# Fitting a helix to a charged surface with greasy patches

A surface that mixes charged side chains with exposed hydrophobic ones poses a double problem: a binder has to cover the greasy patches while offering partners to the polar groups it takes out of water. The target here, an RNA-processing protein from an Altiarchaeales archaeon, presented such a surface to a 76-residue minibinder.

Target sequence: MQYISIPEERLGVLLKSKREIENKTGTKITVQDTQVSIDGDALNEWIARDIVEAIGSGFEPNIALTLLNENQIFELISIKDFSTSKKDFERRKSRIIGTKGKVIRNLERLTQTKIRVHDKTVGIIGSHEDVHLAKEAILSILSGSKHSTAYRMIEKELKRRELFEF

Starting binder: MSGKKLTKEELIEFIGMAIQAIKEILEGLGDYLDSAKRSGKEPNKHVVSNYRSSLLHYMKILARLVRDLEEVLAEE

Co-folded model of the target and the binder:
């Protein structure tokens, strides 16, 4: 059995999709306040926990459910881990989002991932290599690197991958 | 993969590759945690999370491949 808490404002989204998640993962999900318990076979509990956590981090259920696919993974980054104050936290969060969400859209396009910023976290869903690349870029930006530095890092890695496809 | 339908022999080969990937992840995680312990430093949560997500990824692949092999064997 596994336990996870999700933000109260995401409980409604979870409850609407709970039965579908249970059916597709073969797990039982119990929600009590903000506490979610997941019971099933060990691997199914891991998958269901990632789906629930992805919903809690701002993903639509249809996107979170793609984690049933063996080629999709989920990573979650705490923005607070990089900040020394509430003001610093808001500044770093703003740098990740960018003007009208442009930074997020650029990262999604470059890495072929889905990215959601909700409350104190950045969630990433996509293929194994793509998610880890997006995570590196996001960690770089949160650590203080320029956006251009993070974009160049992504472009270098994508070019390296093209060479290995021959 | 072409057609995404694998023969028995291909399934066995890919199962072996998935097992090897899992072994490497577990060895890497063990080495990382041992190194952190020797240095007296707390393990970096982002590094640990990378090991976790990579492990789950290959566990899902392995489970799918084993189920597919079970289905092929049941047809014999």
């Amino acid at each position: 059995m596994q336990y996870i808490s999700i933000p109260e404002e995401r409980l409604g989204v979870l409850l609407k999709s709970k039965r579908e998640i249970e059916n597709k993962t073969g797990t039982k999900i119990t929600v009590q306040d903000t506490q979610v318990s997941i019971d099933g076979d060990a691997l199914n509990e891991w998958i269901a926990r990632d789906i629930v956590e992805a919903i809690g981090s701002g993903f639509e259920p249809n996107i979170a459910l793609t984690l049933l696919n063996e080629n999709q993974i989920f990573e979650l980054i705490s923005i607070k881990d990089f900040s020394t104050s509430k003001k610093d936290f808001e500044r770093r969060k703003s740098r990740i989002i960018g003007t009208k969400g442009k930074v997020i859209r650029n990262l999604e396009r470059l890495t072929q991932t889905k990215i959601r910023v909700h409350d104190k976290t950045v969630g990433i869903i996509g293929s194994h290599e793509d998610v880890h690349l997006a995570k590196e870029a996001i960690l770089s930006i949160l650590s203080g690197s320029k956006h251009s530095t993070a974009y160049r890092m992504i472009e270098k890695e994508l070019k390296r991958r093209e060479l290995f496809e021959f | 993969m072409s057609g995404k339908k694998l023969t028995k022999e291909e399934l066995i080969e890919f199962i072996g590759m998935a097992i090897q990937a899992i072994k490497e992840i577990l060895e890497g995680l063990g080495d990382y945690l041992d190194s952190a312990k020797r240095s007296g430093k707390e393990p970096n949560k982002h590094v640990v999370s990378n090991y976790r997500s990579s492990l789950l990824h290959y566990m899902k692949i392995l489970a799918r491949l084993v189920r597919d092999l079970e289905e092929v064997l049941a047809e014999e």

The structures and effects on binding described here were all computed, not measured. The binder met the target through its second helix, and each trial was built on, and compared with, the best design so far.

## The target's acidic loop and the middle of the site

The first trial, I61K, replaced an isoleucine resting against the target's E70. Predicted binding was improved, and the edit was kept. The lysine still lay against E70 and added a hydrogen bond to the target's N71, so a long, positive side chain probably suited this acidic loop better.

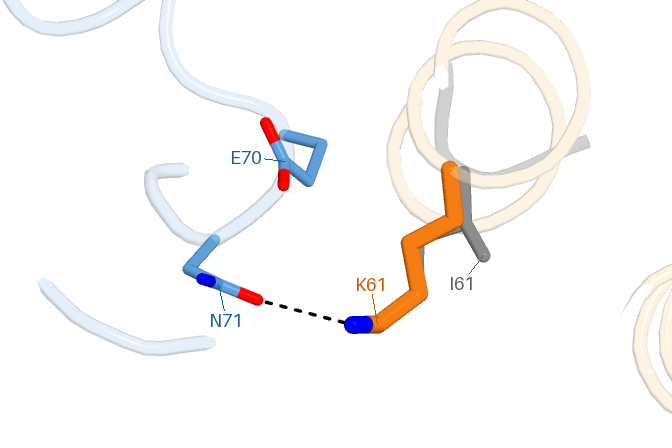
I61K beside target E70 and N71, with the old side chain gray, the new one orange and target residues blue. Each close-up shows one of several predicted models, with close polar atoms joined by dashes; only those that persist from model to model count as bonds in the text.

L55R/K60H changed a leucine lying on the target's W46 and a lysine that touched target I47 and E70 and hydrogen-bonded to the backbone of L67, N69 and Q72. The variant was a far poorer predicted binder. No reliable pose emerged. Histidine may have been too short to reach that backbone, or arginine a poor cover for the tryptophan.

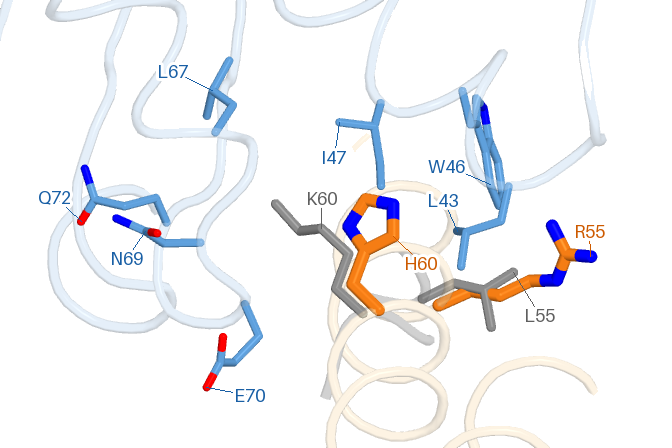
L55R/K60H laid onto the earlier pose, near target W46, I47, L67, N69 and Q72.

In N50H/A63L, the asparagine had contacted the target's H132 and hydrogen-bonded to its K135, while the alanine only grazed target L43. Predicted affinity decreased sharply. The binder could not be placed with confidence; both replacements were bulkier, and either might have crowded the interface.

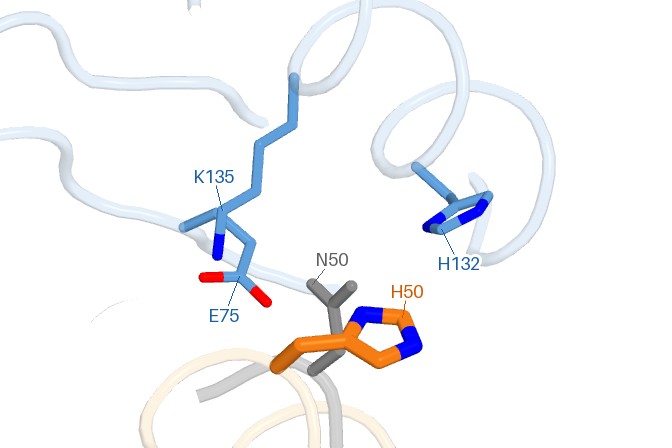
N50H near target E75, H132 and K135.

R52Y removed an arginine that leaned on the target's W46 and formed salt bridges with its D50 and E75. The edit was predicted to diminish binding greatly. The pose became uncertain, plausibly because a neutral ring could not pair with those carboxylates.

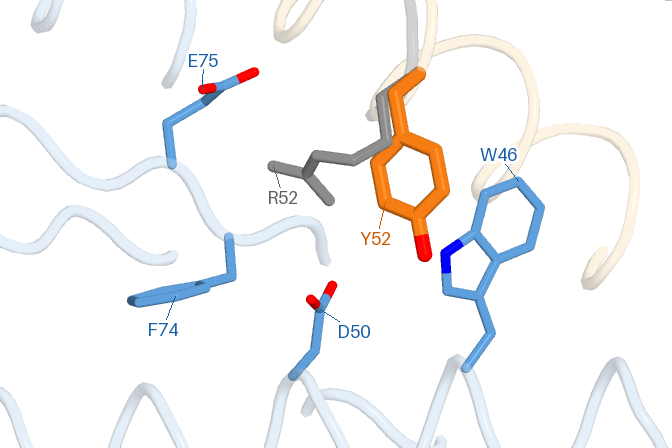
R52Y laid onto the earlier pose, near target W46, D50 and E75.

N50T/E70K again changed the asparagine next to target H132 and K135, along with the binder's own E70, which had no lasting target contact. This variant was predicted to bind much more tightly, and both edits were carried forward. T50 kept the asparagine's contacts, K70 made no stable ones, and the binder's H46 shifted its packing from target K135 toward F82. A snugger fit or a more positive binder may have helped, but neither edit was tested alone.

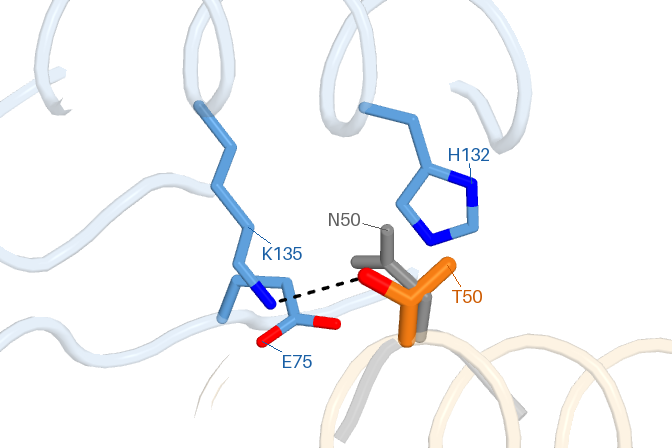
N50T near target E75, H132 and K135.

## The two ends of the interface

K45P took away a lysine that touched the target's D81 and formed a salt bridge with it. Predicted binding was essentially unchanged, and the lysine stayed. Proline scarcely reached D81, but the binder's H46 gained a hydrogen bond to it, perhaps compensating.

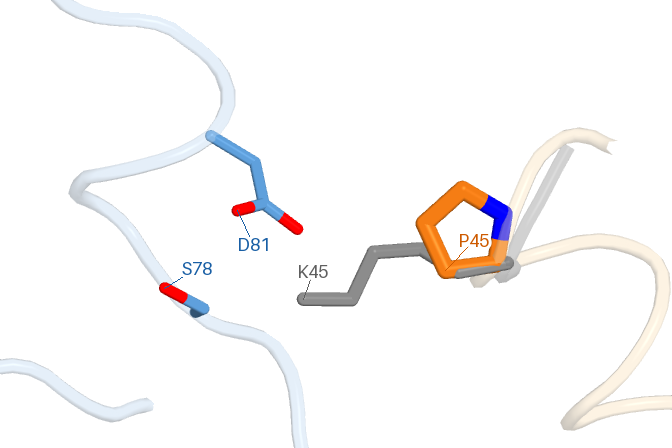
K45P near target S78 and D81.

At the opposite end, K61E reversed the charge of the lysine contacting target E70 and N71. Predicted affinity decreased steeply. The glutamate hardly met E70 and the pose shifted, consistent with repulsion between the two acids.

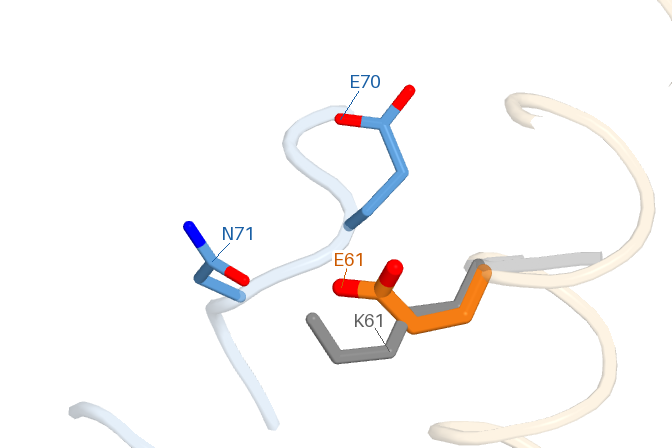
K61E beside target E70 and N71.

H46Y enlarged a ring that sat against the target's I77, F82 and L139 and hydrogen-bonded through its backbone to K135. The result was a better predicted binder, which became the best design so far. Tyrosine retained those contacts, also packed against D81 and K135, and hydrogen-bonded to D81 and the backbone of S78. It seemed to fill the hydrophobic patch while its hydroxyl reached the polar rim.

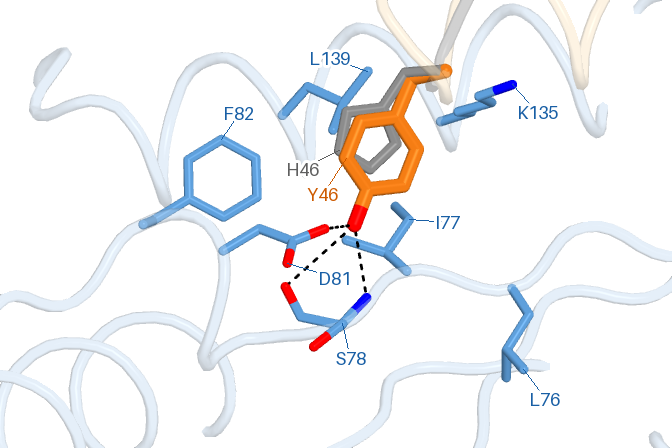
H46Y among target I77, S78, D81, F82, K135 and L139.

Y46E put an acid in place of that tyrosine on the patch. Predicted binding was reduced, so Y46 remained. Glutamate gained a salt bridge to target K135 but lost F82 and sat near the like charges of E75 and D81, which probably outweighed the gain.

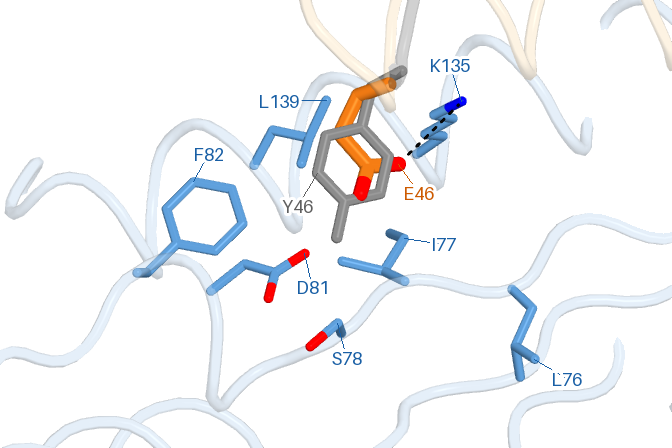
Y46E among target I77, D81, F82, K135 and L139.

## Around the target's H128 and W46

H57R replaced a histidine that nestled against the target's I73 and H128 and hydrogen-bonded to the backbone of its E70. The design was predicted to bind far more weakly. It had no dependable pose, suggesting that a long, charged side chain did not fit the ring's place.

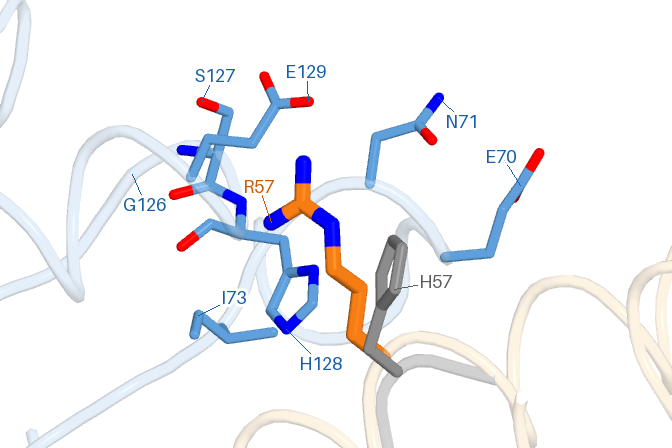
H57R laid onto the earlier pose, near target E70, I73 and H128.

H57A/K60I changed the same histidine and the lysine that gripped the backbone of target L67, N69 and Q72. Predicted binding was severely reduced. Again no convincing complex formed. Neither new side chain could donate a hydrogen bond, a likely cause, though the loss could not be divided between them.

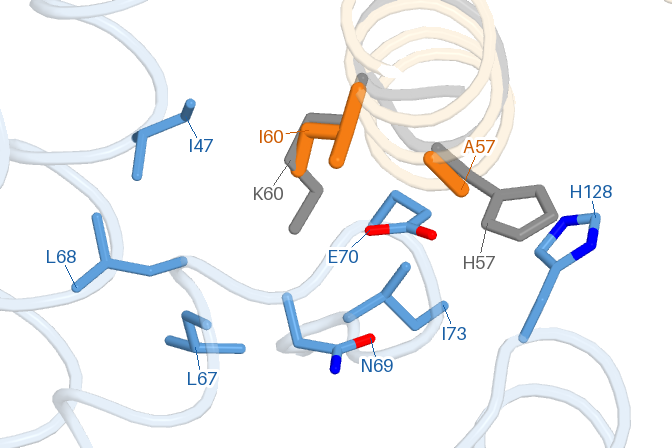
H57A/K60I laid onto the earlier pose, near target I47, L67, N69, E70, I73 and H128.

Y58N altered a tyrosine that only brushed the target's H128. It gave a much poorer predicted binder. Asparagine made no persistent contact, and the binder lost S53's packing on target E75 and K61's hydrogen bond to N71. The tyrosine's own contact was too slight to explain this; it may have steadied the binder's helix.

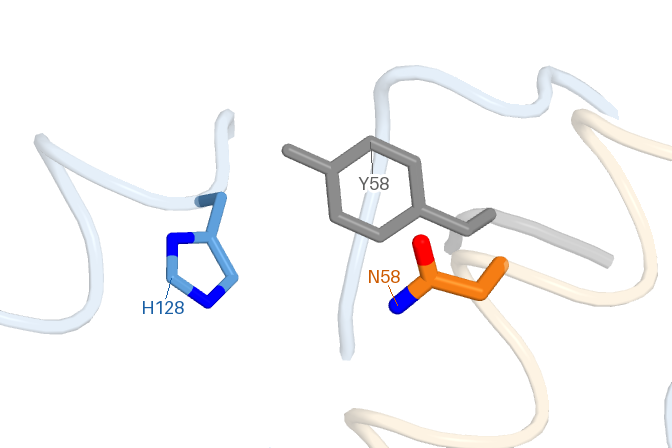
Y58N near target H128.

R52V returned to the arginine, by then paired with target D50 and close to the like charge of target R49. Predicted affinity decreased by a wide margin. Valine touched the target's W46, and the binder's S49 gained a hydrogen bond to K135, but the salt bridge was gone. As with tyrosine here, the missing positive charge was the likely cost.

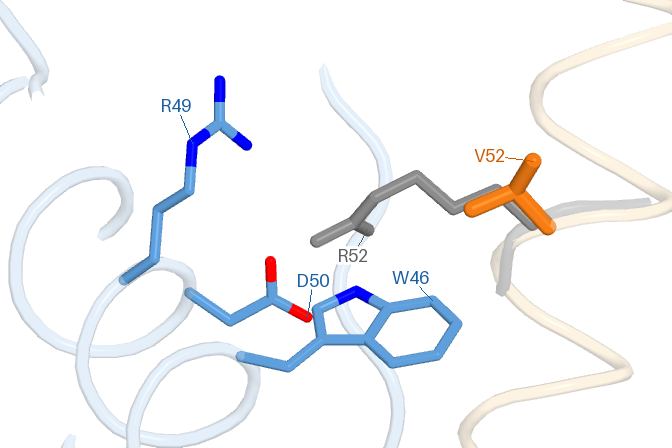
R52V near target W46, R49 and D50.

S54Q/Y58Q changed a serine hydrogen-bonded to the target's H128 and the tyrosine grazing it. The pair was predicted to diminish binding. Neither glutamine held onto the target, and the binder's S53 and K61 lost hydrogen bonds to H132 and N71, respectively. Losing Y58 may have contributed, but the serine's share was unknown.

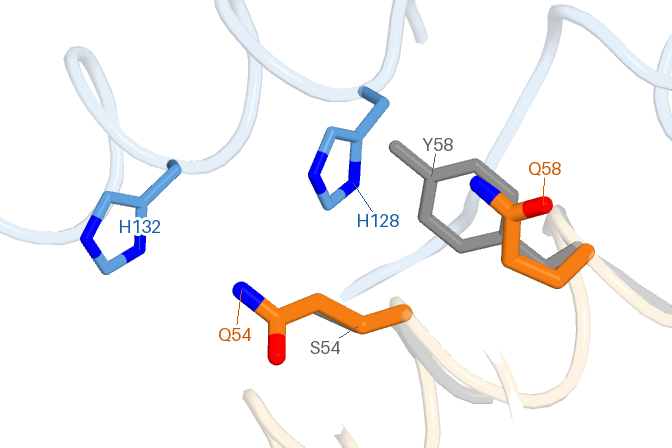
S54Q/Y58Q near target H128 and H132.

## The hydrophobic patches and their charged neighbours

R38K/Y46H combined a change in the first helix, at an arginine with no regular target contact, with removal of the tyrosine spanning target I77, F82 and L139. The variant was predicted to bind more weakly. K38 likewise stayed clear, while histidine lost the hydrogen bonds to S78 and D81. The earlier single edit at position 46 pointed to the tyrosine's loss as the cause.

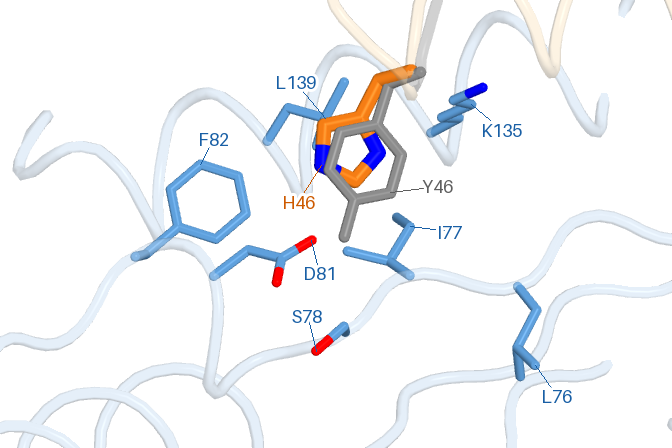
Y46H among target I77, S78, D81, F82, K135 and L139.

Y46Q/R52M replaced both that tyrosine and the arginine paired with target D50. Predicted binding was heavily reduced. Glutamine hydrogen-bonded to the target's K135 and touched L139 but left I77 and F82, while methionine lay on W46 without a salt bridge. Both losses probably mattered, given the single edits at these positions.

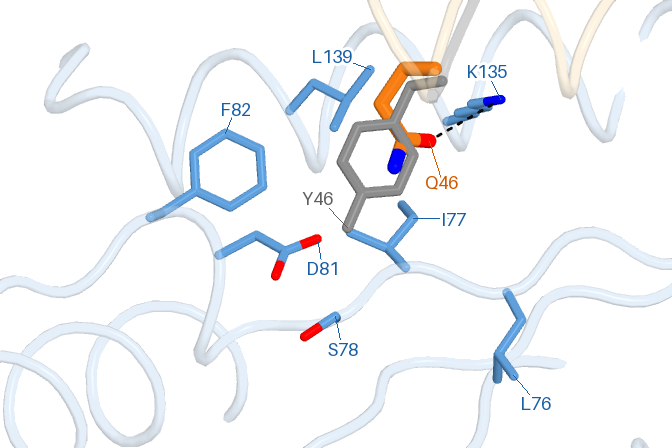
Y46Q among target I77, F82, K135 and L139.

L55F exchanged the leucine on the target's W46 for an aromatic residue. Predicted affinity stayed about level, and leucine was retained. Phenylalanine also rested on the tryptophan, so either hydrophobic shape apparently served.

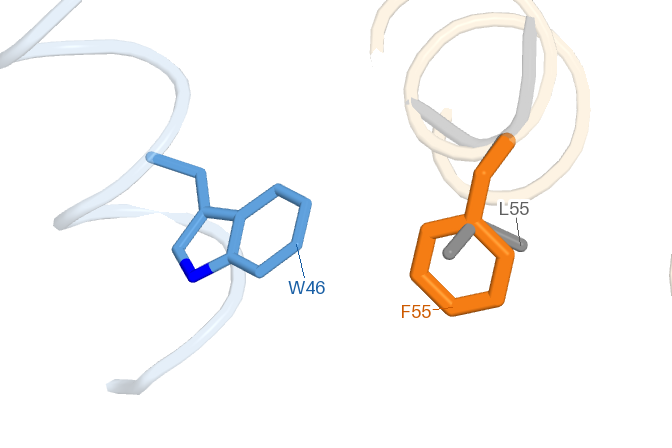
L55F beside target W46.

K45L/L56I changed the lysine paired with target D81 and another leucine on target W46. This was a far poorer predicted binder. L45 made no lasting contact. I56 still touched W46, but the binder's L55 lost it and M59 met target L43. Since proline had been tolerated at position 45, isoleucine's branching may have disturbed the packing, although it was not tested alone.

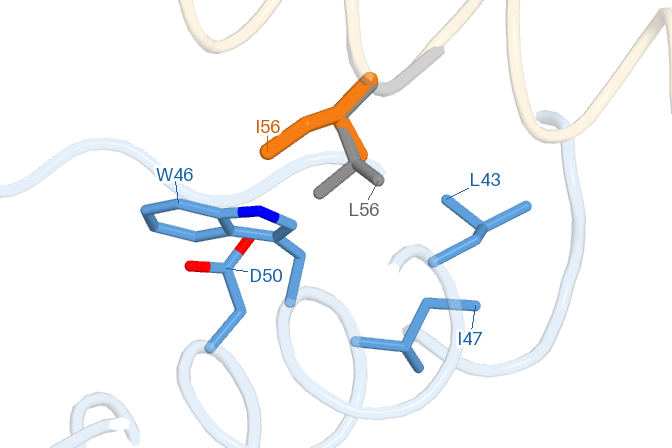
L56I near target L43, W46, I47 and D50.

## What this target wants

The overall best design carried H46Y/N50T/I61K/E70K. It had a confidently modelled interface and was predicted to bind much more tightly than the start.

Final binder: MSGKKLTKEELIEFIGMAIQAIKEILEGLGDYLDSAKRSGKEPNKYVVSTYRSSLLHYMKKLARLVRDLKEVLAEE

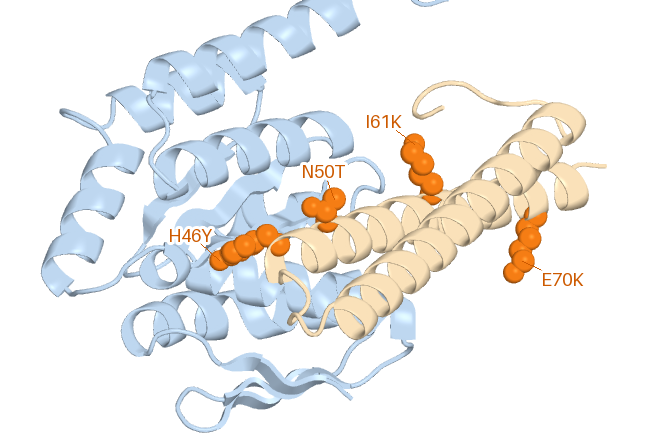
The final complex, with the target pale blue, the binder pale orange and side chains that differ from the start as orange spheres.

The predictions favored one helix anchored by an aromatic ring and well-placed positive charges. Binder position 46 did best with tyrosine, covering target I77, F82 and L139 while hydrogen-bonding at the rim. Position 52 favored arginine opposite target D50, and position 61 lysine beside target E70 and N71. H57 and K60, which held the backbone of that loop, were best left alone, though K60 was only changed in pairs.

Between these anchors, the favored design used small polar residues, S49, T50, S53 and S54, against target E75, H128, H132 and K135. Threonine's benefit could not be separated from that of the binder's K70. The target's W46 took leucine or phenylalanine at position 55, with leucine the safer choice at 56, and Y58 was worth keeping despite its slight contact.

The predictions argued against acids at 46 or 61, neutral residues at 52, arginine at 57 and small polar replacements for Y58.